The binder covers a mostly helical surface on a STAS domain-containing protein from Betaproteobacteria, where small and hydrophobic side chains lie among a few polar and charged ones.

Target sequence, possibly one domain of the protein: MTTTGAEVVRLEGALTMRSVGAWVNRPLPAGDVVVDFSAVGEADSAALALLLEWMRRTRKSGSAVTVRALPAGLLSLAALYDLSDLLSLSR

Starting binder, a 91-residue minibinder: MDDREELLEMIEKLRKMKKPKEQPEFMVEIIKKLLEIAEGDPELRLFTEMGILEAIGFLKMIREGKDKAPYFLRKFIEYVRAFAELLAEKQ

A model of the two together, with the target as the first chain:
Amino acid sequence: MTTTGAEVVRLEGALTMRSVGAWVNRPLPAGDVVVDFSAVGEADSAALALLLEWMRRTRKSGSAVTVRALPAGLLSLAALYDLSDLLSLSR
Amino acid sequence: MDDREELLEMIEKLRKMKKPKEQPEFMVEIIKKLLEIAEGDPELRLFTEMGILEAIGFLKMIREGKDKAPYFLRKFIEYVRAFAELLAEKQ
């Protein structure tokens, strides 16, 4: 369950209802995944929905999603929705 | 009536409700409909998740007596409308 050797999925651009669909259909790497937000610009609750969908897929295969470089705005939204523990955002 | 038209009618009824504290229960009815329609379709499921998040935000604002509840209602309606339009494109 360590991040050593985990595949990184680097999100980029805007993550809103207009753009998030392109990401949702991408196959995820097998095993544990790190989702990196460092190149993400505008993002709202659509980004959190994408994370939830990806977490559901990886959990079905016995793996985990972790998050890197989550923007402060998304961290605040996750706290509003009581998703911090579910998304493993212990900050 | 087809699912698109039914969904559009449901969100109009939701918007016109006079007691905001009763709106969360109707949001749940709409979400149940979205889940039924979205079975097997990742894009439609993603919009359903977006709606669920805004419903959670709305309920939280109502429970806490906060004045941001209308924002979450508008976002919920926006996402359900987008779901309905995406559904029509897929048919």
């Amino acid at each position: 369950m360590t991040t050593t050797g985990a595949e990184v999925v680097r999100l980029e651009g805007a993550l809103t209802m207009r753009s998030v669909g392109a990401w949702v259909n991408r196959p995820l790497p097998a095993g544990d995944v790190v989702v990196d937000f460092s190149a993400v610009g505008e993002a709202d609750s659509a980004a959190l929905a994408l994370l939830l969908e990806w977490m559901r897929r990886t959990r079905k295969s016995g793996s985990a999603v972790t998050v890197r470089a989550l923007p402060a705005g998304l961290l605040s939204l996750a706290a509003l929705y009581d998703l911090s523990d579910l998304l493993s955002l212990s900050r | 009536m087809d699912d698109r038209e039914e969904l559009l009618e449901m969100i109009e009824k939701l918007r016109k409700m006079k007691k905001p504290k009763e709106q969360p229960e109707f949001m749940v009815e709409i979400i149940k409909k979205l889940l039924e329609i979205a079975e097997g379709d990742p894009e439609l499921r993603l919009f359903t998740e977006m709606g669920i998040l805004e419903a959670i935000g709305f309920l939280k604002m109502i429970r806490e007596g906060k004045d941001k509840a209308p924002y979450f209602l508008r976002k919920f309606i926006e996402y359900v409308r987008a779901f309905a339009e995406l559904l029509a494109e897929k048919q």

The binder's third helix makes most of the contacts, helped by its fourth. None of these binders has been made or tested, and all structures and binding effects are computed. Each step mutates the template, the best design so far, and is compared with it.

## Step 1: E54→P

Problem: How does predicted binding shift, if at all, with E54→P in the binder's third helix?

Solution: It shifts downward. Binder E54 hydrogen-bonds to target S45 and Y81, whereas the mutant has no reliable placement on the target. Proline cannot make these bonds and may also distort the helix.

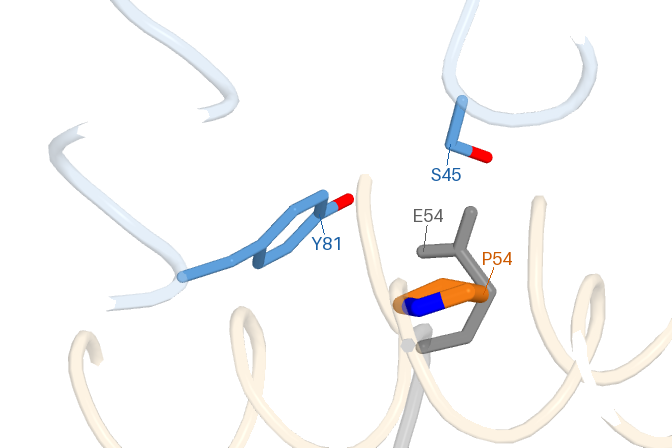
E54→P near target S45 and Y81, with the old side chain gray, the new one orange and target residues blue. Each close-up shows one of several predicted models, with close polar atoms joined by dashes; the text goes by what most predictions agree on, which may be fewer bonds.

## Step 2: L46→Y

Problem: Say whether L46→Y, in the same helix, raises predicted binding.

Solution: It doesn't; it lowers it sharply. Binder L46 nestles against target V20, V24, A49 and L50. With tyrosine the binding geometry is uncertain, perhaps because this nonpolar patch cannot accommodate the ring or its hydroxyl.

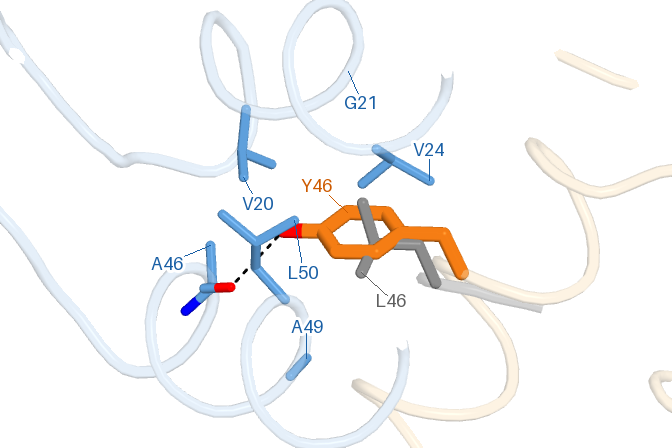
L46→Y beside target V20, V24, A49 and L50.

## Step 3: L46→F

Problem: Is L46→F expected to make the binder less effective?

Solution: Yes, much less, and again no trustworthy arrangement emerges. Phenylalanine lacks the hydroxyl, so the bulky ring is the likelier problem for both aromatics.

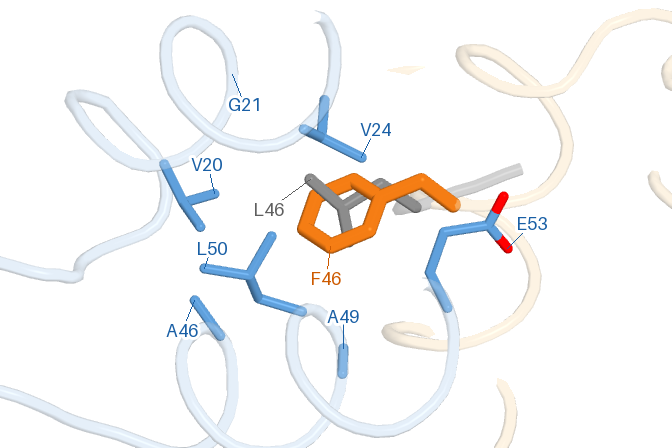
L46→F beside target V20, V24, A49 and L50.

## Step 4: E54→Q

Problem: State whether E54→Q is favourable or unfavourable for modelled binding.

Solution: Unfavourable. Glutamine keeps the hydrogen bond to target Y81 but loses the one to S45. Binder L53 and I56 lose packing on target A49 and Y81 respectively, although binder E43 gains target G21. Glutamate's length without its charge seems insufficient.

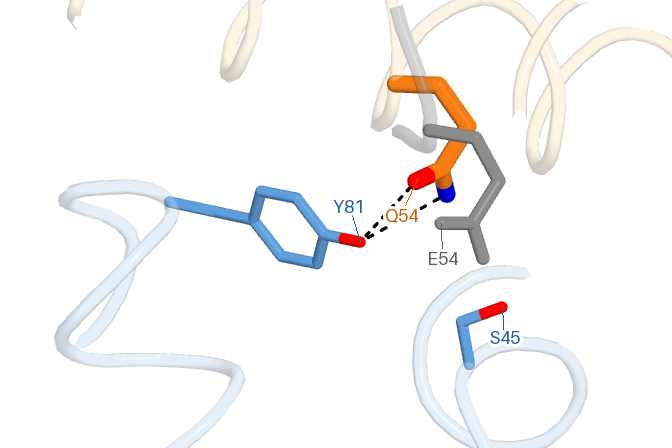
E54→Q with target S45 and Y81.

## Step 5: E54→D

Problem: Is the E54→D variant predicted to bind less well than the template?

Solution: Yes, less well. Aspartate also bonds only to target Y81, and binder E49, I56 and E78 each shed a packing contact. The charge survives, but the shorter side chain apparently cannot reach both partners.

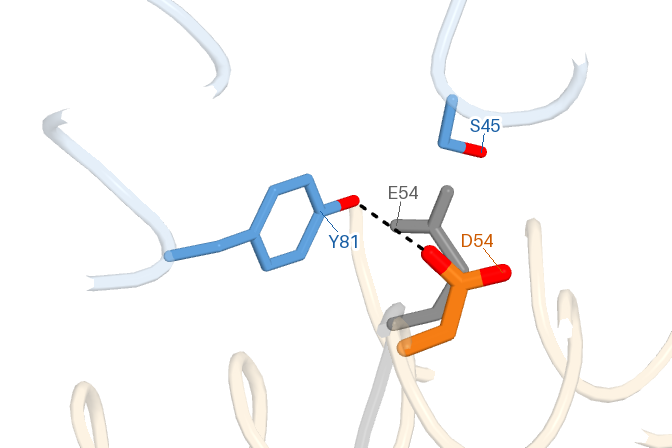
E54→D with target S45 and Y81.

## Step 6: E54→I

Problem: Characterise the computed binding outcome of E54→I.

Solution: Greatly impaired binding, with no dependable position for the binder. Isoleucine offers nothing to the hydroxyls of target S45 and Y81, which probably need a polar partner.

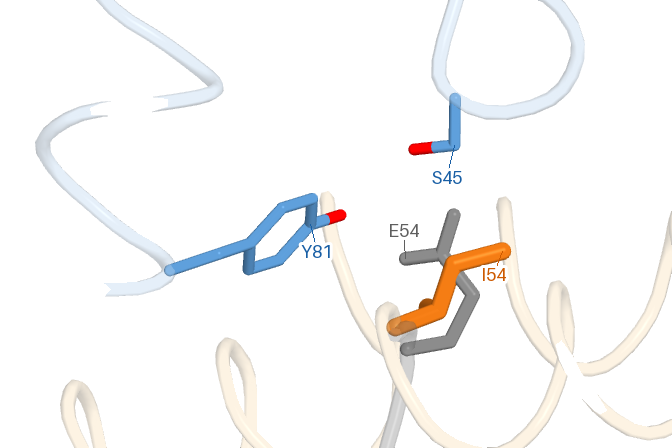
E54→I with target S45 and Y81.

## Step 7: I56→L

Problem: Which way, if either, does I56→L in the third helix move predicted binding?

Solution: Downward. Binder I56 rests on target Y81, while the leucine variant's placement is uncertain. The two residues are isomers, so branching may matter, but the contacts do not settle why.

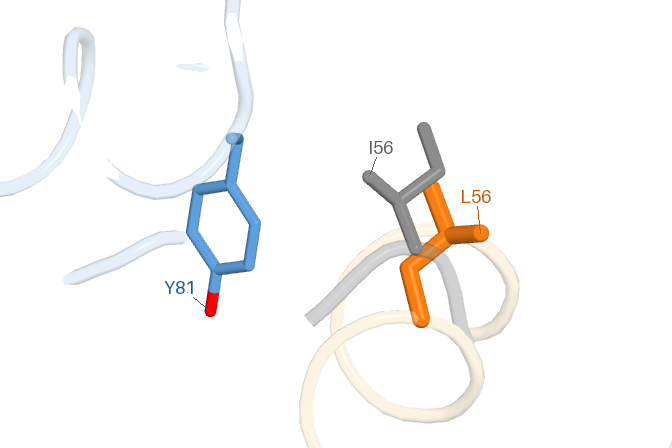
I56→L next to target Y81.

## Step 8: M50→Y

Problem: Does M50→Y, midway along that helix, raise expected binding?

Solution: It doesn't; it lowers it greatly. Binder M50 lies against target M17 and A46, and the mutant yields no convincing complex. Flexible methionine can plausibly fit where a rigid ring cannot.

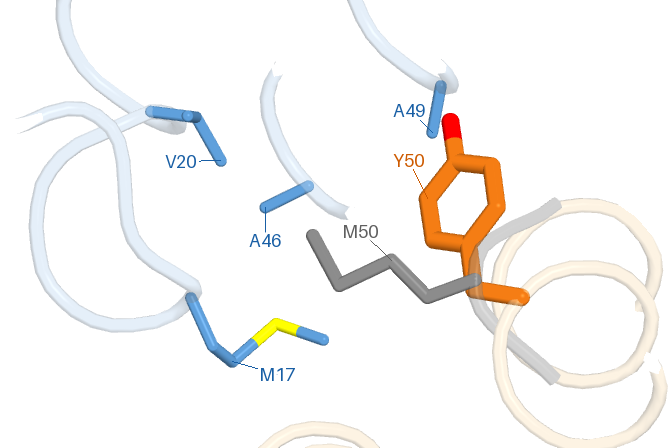
M50→Y near target M17, V20, A46 and A49.

## Step 9: L46→V

Problem: Does L46→V make the binder less effective in the prediction?

Solution: No, more effective. Valine retains target V20, V24 and A49 and trades L50 for E53, while binder L53 loses target A49. Together with the aromatic results, this suggests a tight space that suits a compact hydrophobic residue. V46 joins the template.

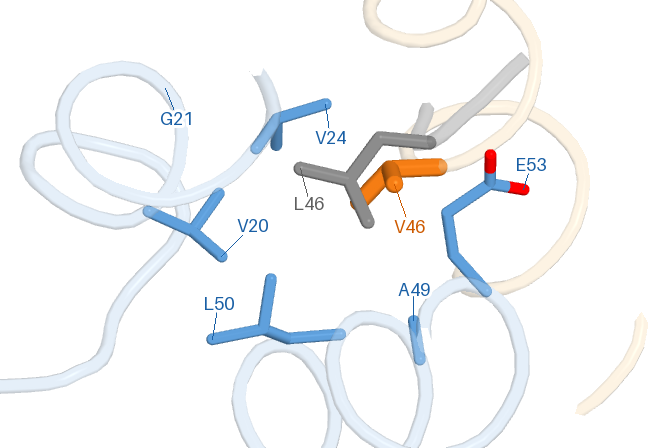
L46→V among target V20, V24, A49, L50 and E53.

## Step 10: P42→A

Problem: Is P42→A, early in the third helix, favourable or unfavourable for computed binding?

Solution: Favourable. Proline only grazes target V24, N25, E53 and R57, and alanine grazes the first three. Binder K60 also stops packing on target L80. These contacts do not explain the gain, though alanine may let the helix settle better. A42 is carried forward.

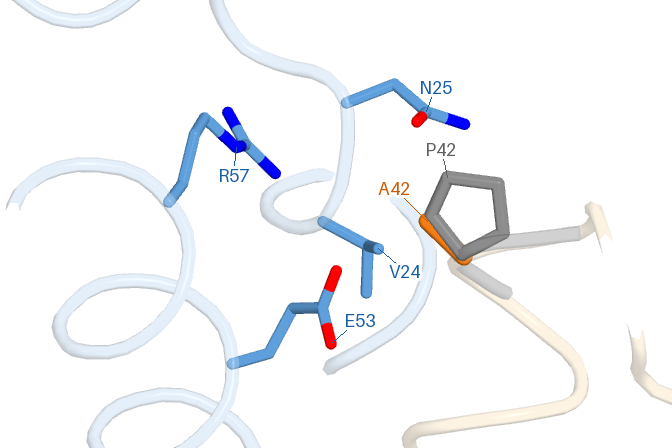
P42→A near target V24, N25, E53 and R57.

## Step 11: F72→L

Problem: Is the F72→L variant, mutated in the fourth helix, expected to bind less well than the template?

Solution: Yes, less well. Binder F72 leans on target L80, but leucine makes no lasting contact with the target. It is probably too short to span the gap.

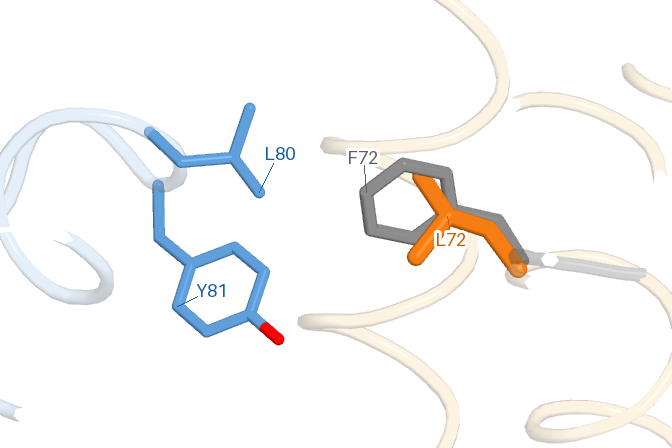
F72→L opposite target L80 and Y81.

## Step 12: K60→F

Problem: Characterise the predicted effect of K60→F, late in the third helix.

Solution: Severely impaired binding. Binder K60 hydrogen-bonds to the backbone of target L80 and forms a salt bridge with target D82. Phenylalanine merely packs on L80. Neither that nor a new salt bridge from binder K75 to target D44 appears to replace lysine's polar links.

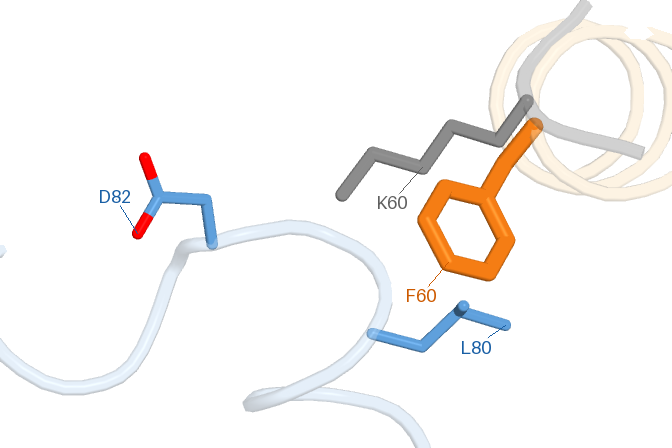
K60→F beside target L80 and D82.

## Step 13: F72→W

Problem: How does modelled binding shift, if at all, with F72→W?

Solution: It shifts far downward. Tryptophan touches target L77 and Y81 as well as L80, and binder K60 regains its packing on L80. The added contacts do not account for the loss; the larger ring may strain the fit.

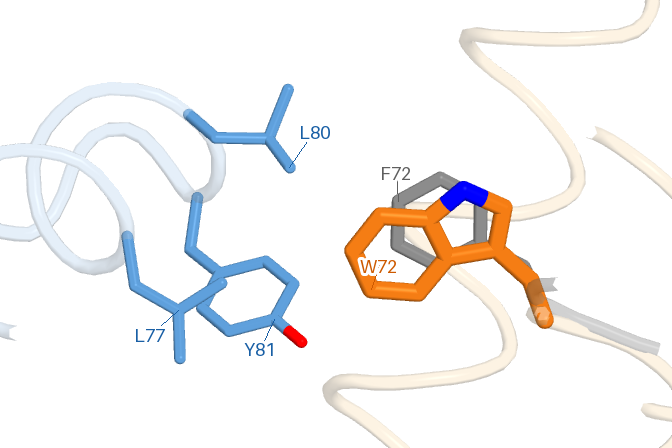
F72→W against target L77, L80 and Y81.

## Step 14: E49→N

Problem: Say whether E49→N, in the third helix, raises predicted binding.

Solution: It does. Binder E49 packs on target A49 and forms a salt bridge with target R56. Asparagine gives up the bridge, but hydrogen-bonds to the backbone of A49 and packs on both A49 and L52.

Binder A42, R45 and L53 gain packing on target E53, R56 and L48 respectively, while binder V46 loses target V20. The short, neutral amide may let the helix sit more snugly. N49 enters the template.

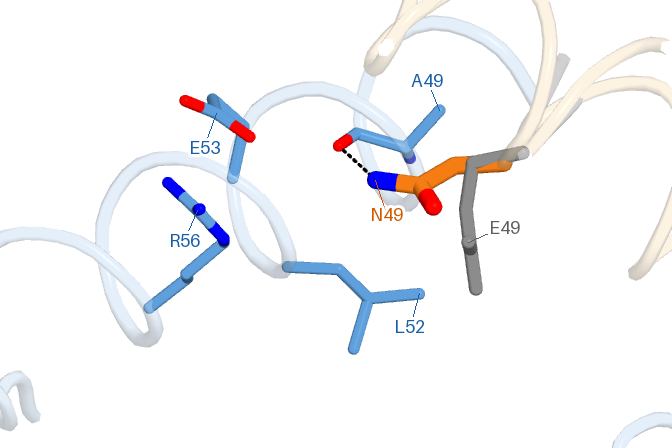
E49→N among target A49, L52, E53 and R56.

## Step 15: E54→P

Problem: On the updated template, is E54→P expected to make the binder less effective?

Solution: Yes, far less. Proline only brushes target Y81, and both hydrogen bonds disappear. Binder A42, E43 and L53 each lose a packing contact, although binder F72 gains target Y81. The accumulated mutations seem not to lessen the need for glutamate.

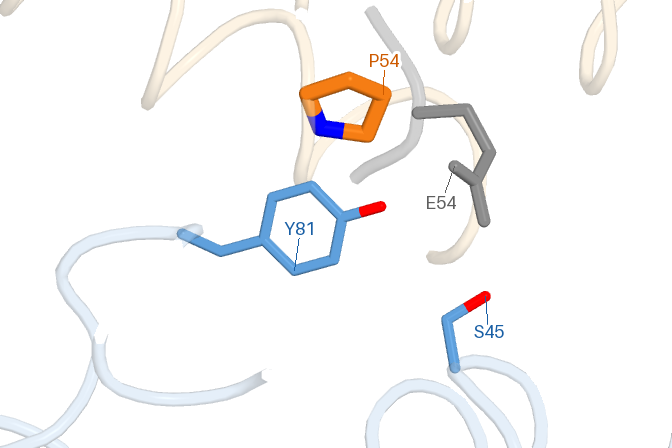
E54→P with target S45 and Y81.

## Step 16: V80→A

Problem: State whether V80→A, in the fourth helix, is favourable or unfavourable for predicted binding.

Solution: Neither; it looks neutral. Neither residue holds a steady contact with the target, which probably explains the tolerance. The template keeps V80.

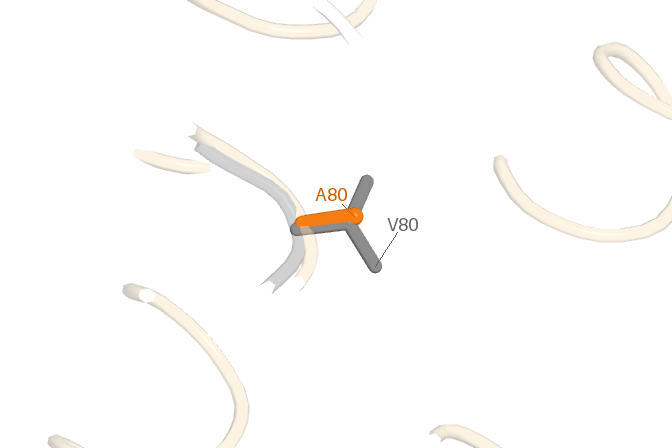
V80→A, with no target residue close enough to draw.

## Step 17: E36→K

Problem: Is the E36→K variant, mutated in the second helix, modelled to bind less well than the template?

Solution: No, about as well. Neither side chain engages the target consistently, so the reversed charge presumably has little to act on. The template keeps E36.

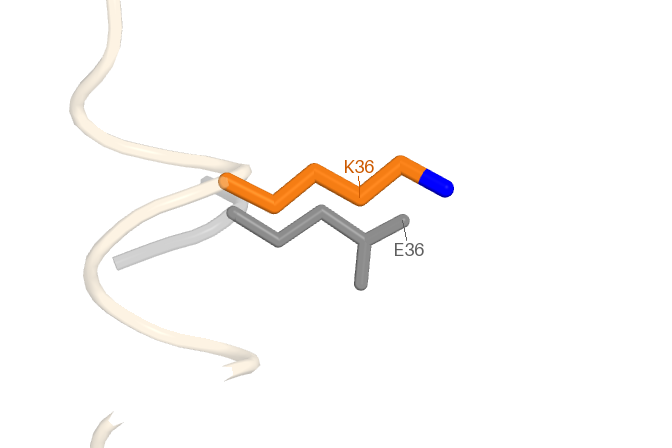
E36→K, with no target residue close enough to draw.

## Step 18: A42→L

Problem: Characterise the computed binding outcome of A42→L.

Solution: Greatly impaired binding. Binder A42 now packs on target E53, whereas leucine only skims V24, N25, E53, R56 and R57. Binder V46 trades target L50 for V20, and binder L53 regains target A49. A larger greasy group at this mostly polar edge may nudge the helix out of place.

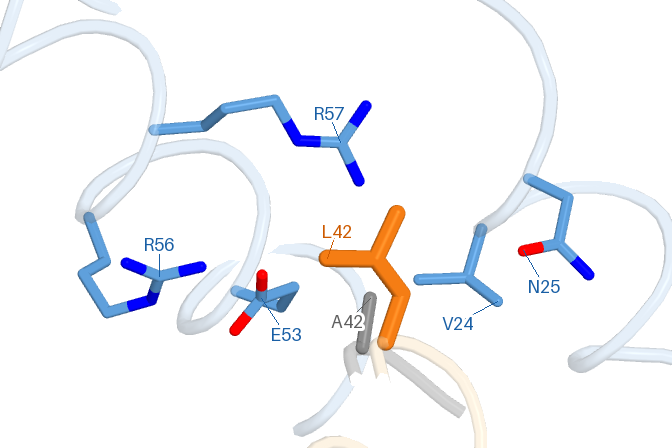
A42→L near target V24, N25, E53, R56 and R57.

## What the target wants

The best design is the template from step 14. It carries L46→V, P42→A and E49→N, has a confidently modelled interface, and is predicted to bind far better than the starting binder.

Final binder: MDDREELLEMIEKLRKMKKPKEQPEFMVEIIKKLLEIAEGDAELRVFTNMGILEAIGFLKMIREGKDKAPYFLRKFIEYVRAFAELLAEKQ

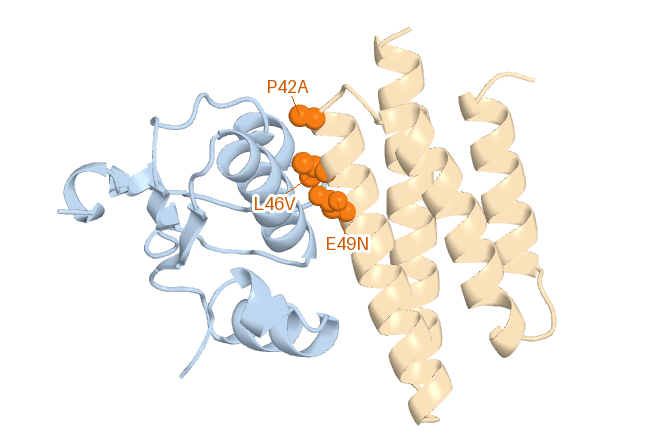
The whole final complex, with the target pale blue, the binder pale orange and side chains that differ from the start as orange spheres.

The predictions favour compact side chains along one stretch of the binder's third helix: alanine at 42 against target E53, valine at 46 against target V24, A49 and L50, and asparagine at 49 bonding to the backbone of target A49.

They also favour keeping two polar anchors. Binder E54 bridges target S45 and Y81, apparently needing both its length and its charge, and binder K60 holds target D82 and the backbone of L80.

Hydrophobic contacts seem to depend on shape: binder M50 on target M17 and A46, binder I56 on target Y81, and binder F72 on target L80. Binder E43, R45, F47, L53, E78 and Y79 also touch the target, but no step tests their preferences.

The predictions argue against aromatic rings at binder positions 46, 50 and 60, leucine at 42 or 56, a smaller or larger hydrophobic residue at 72, and every replacement tried for E54. On this surface they favour close fit and well-placed hydrogen bonds over added bulk.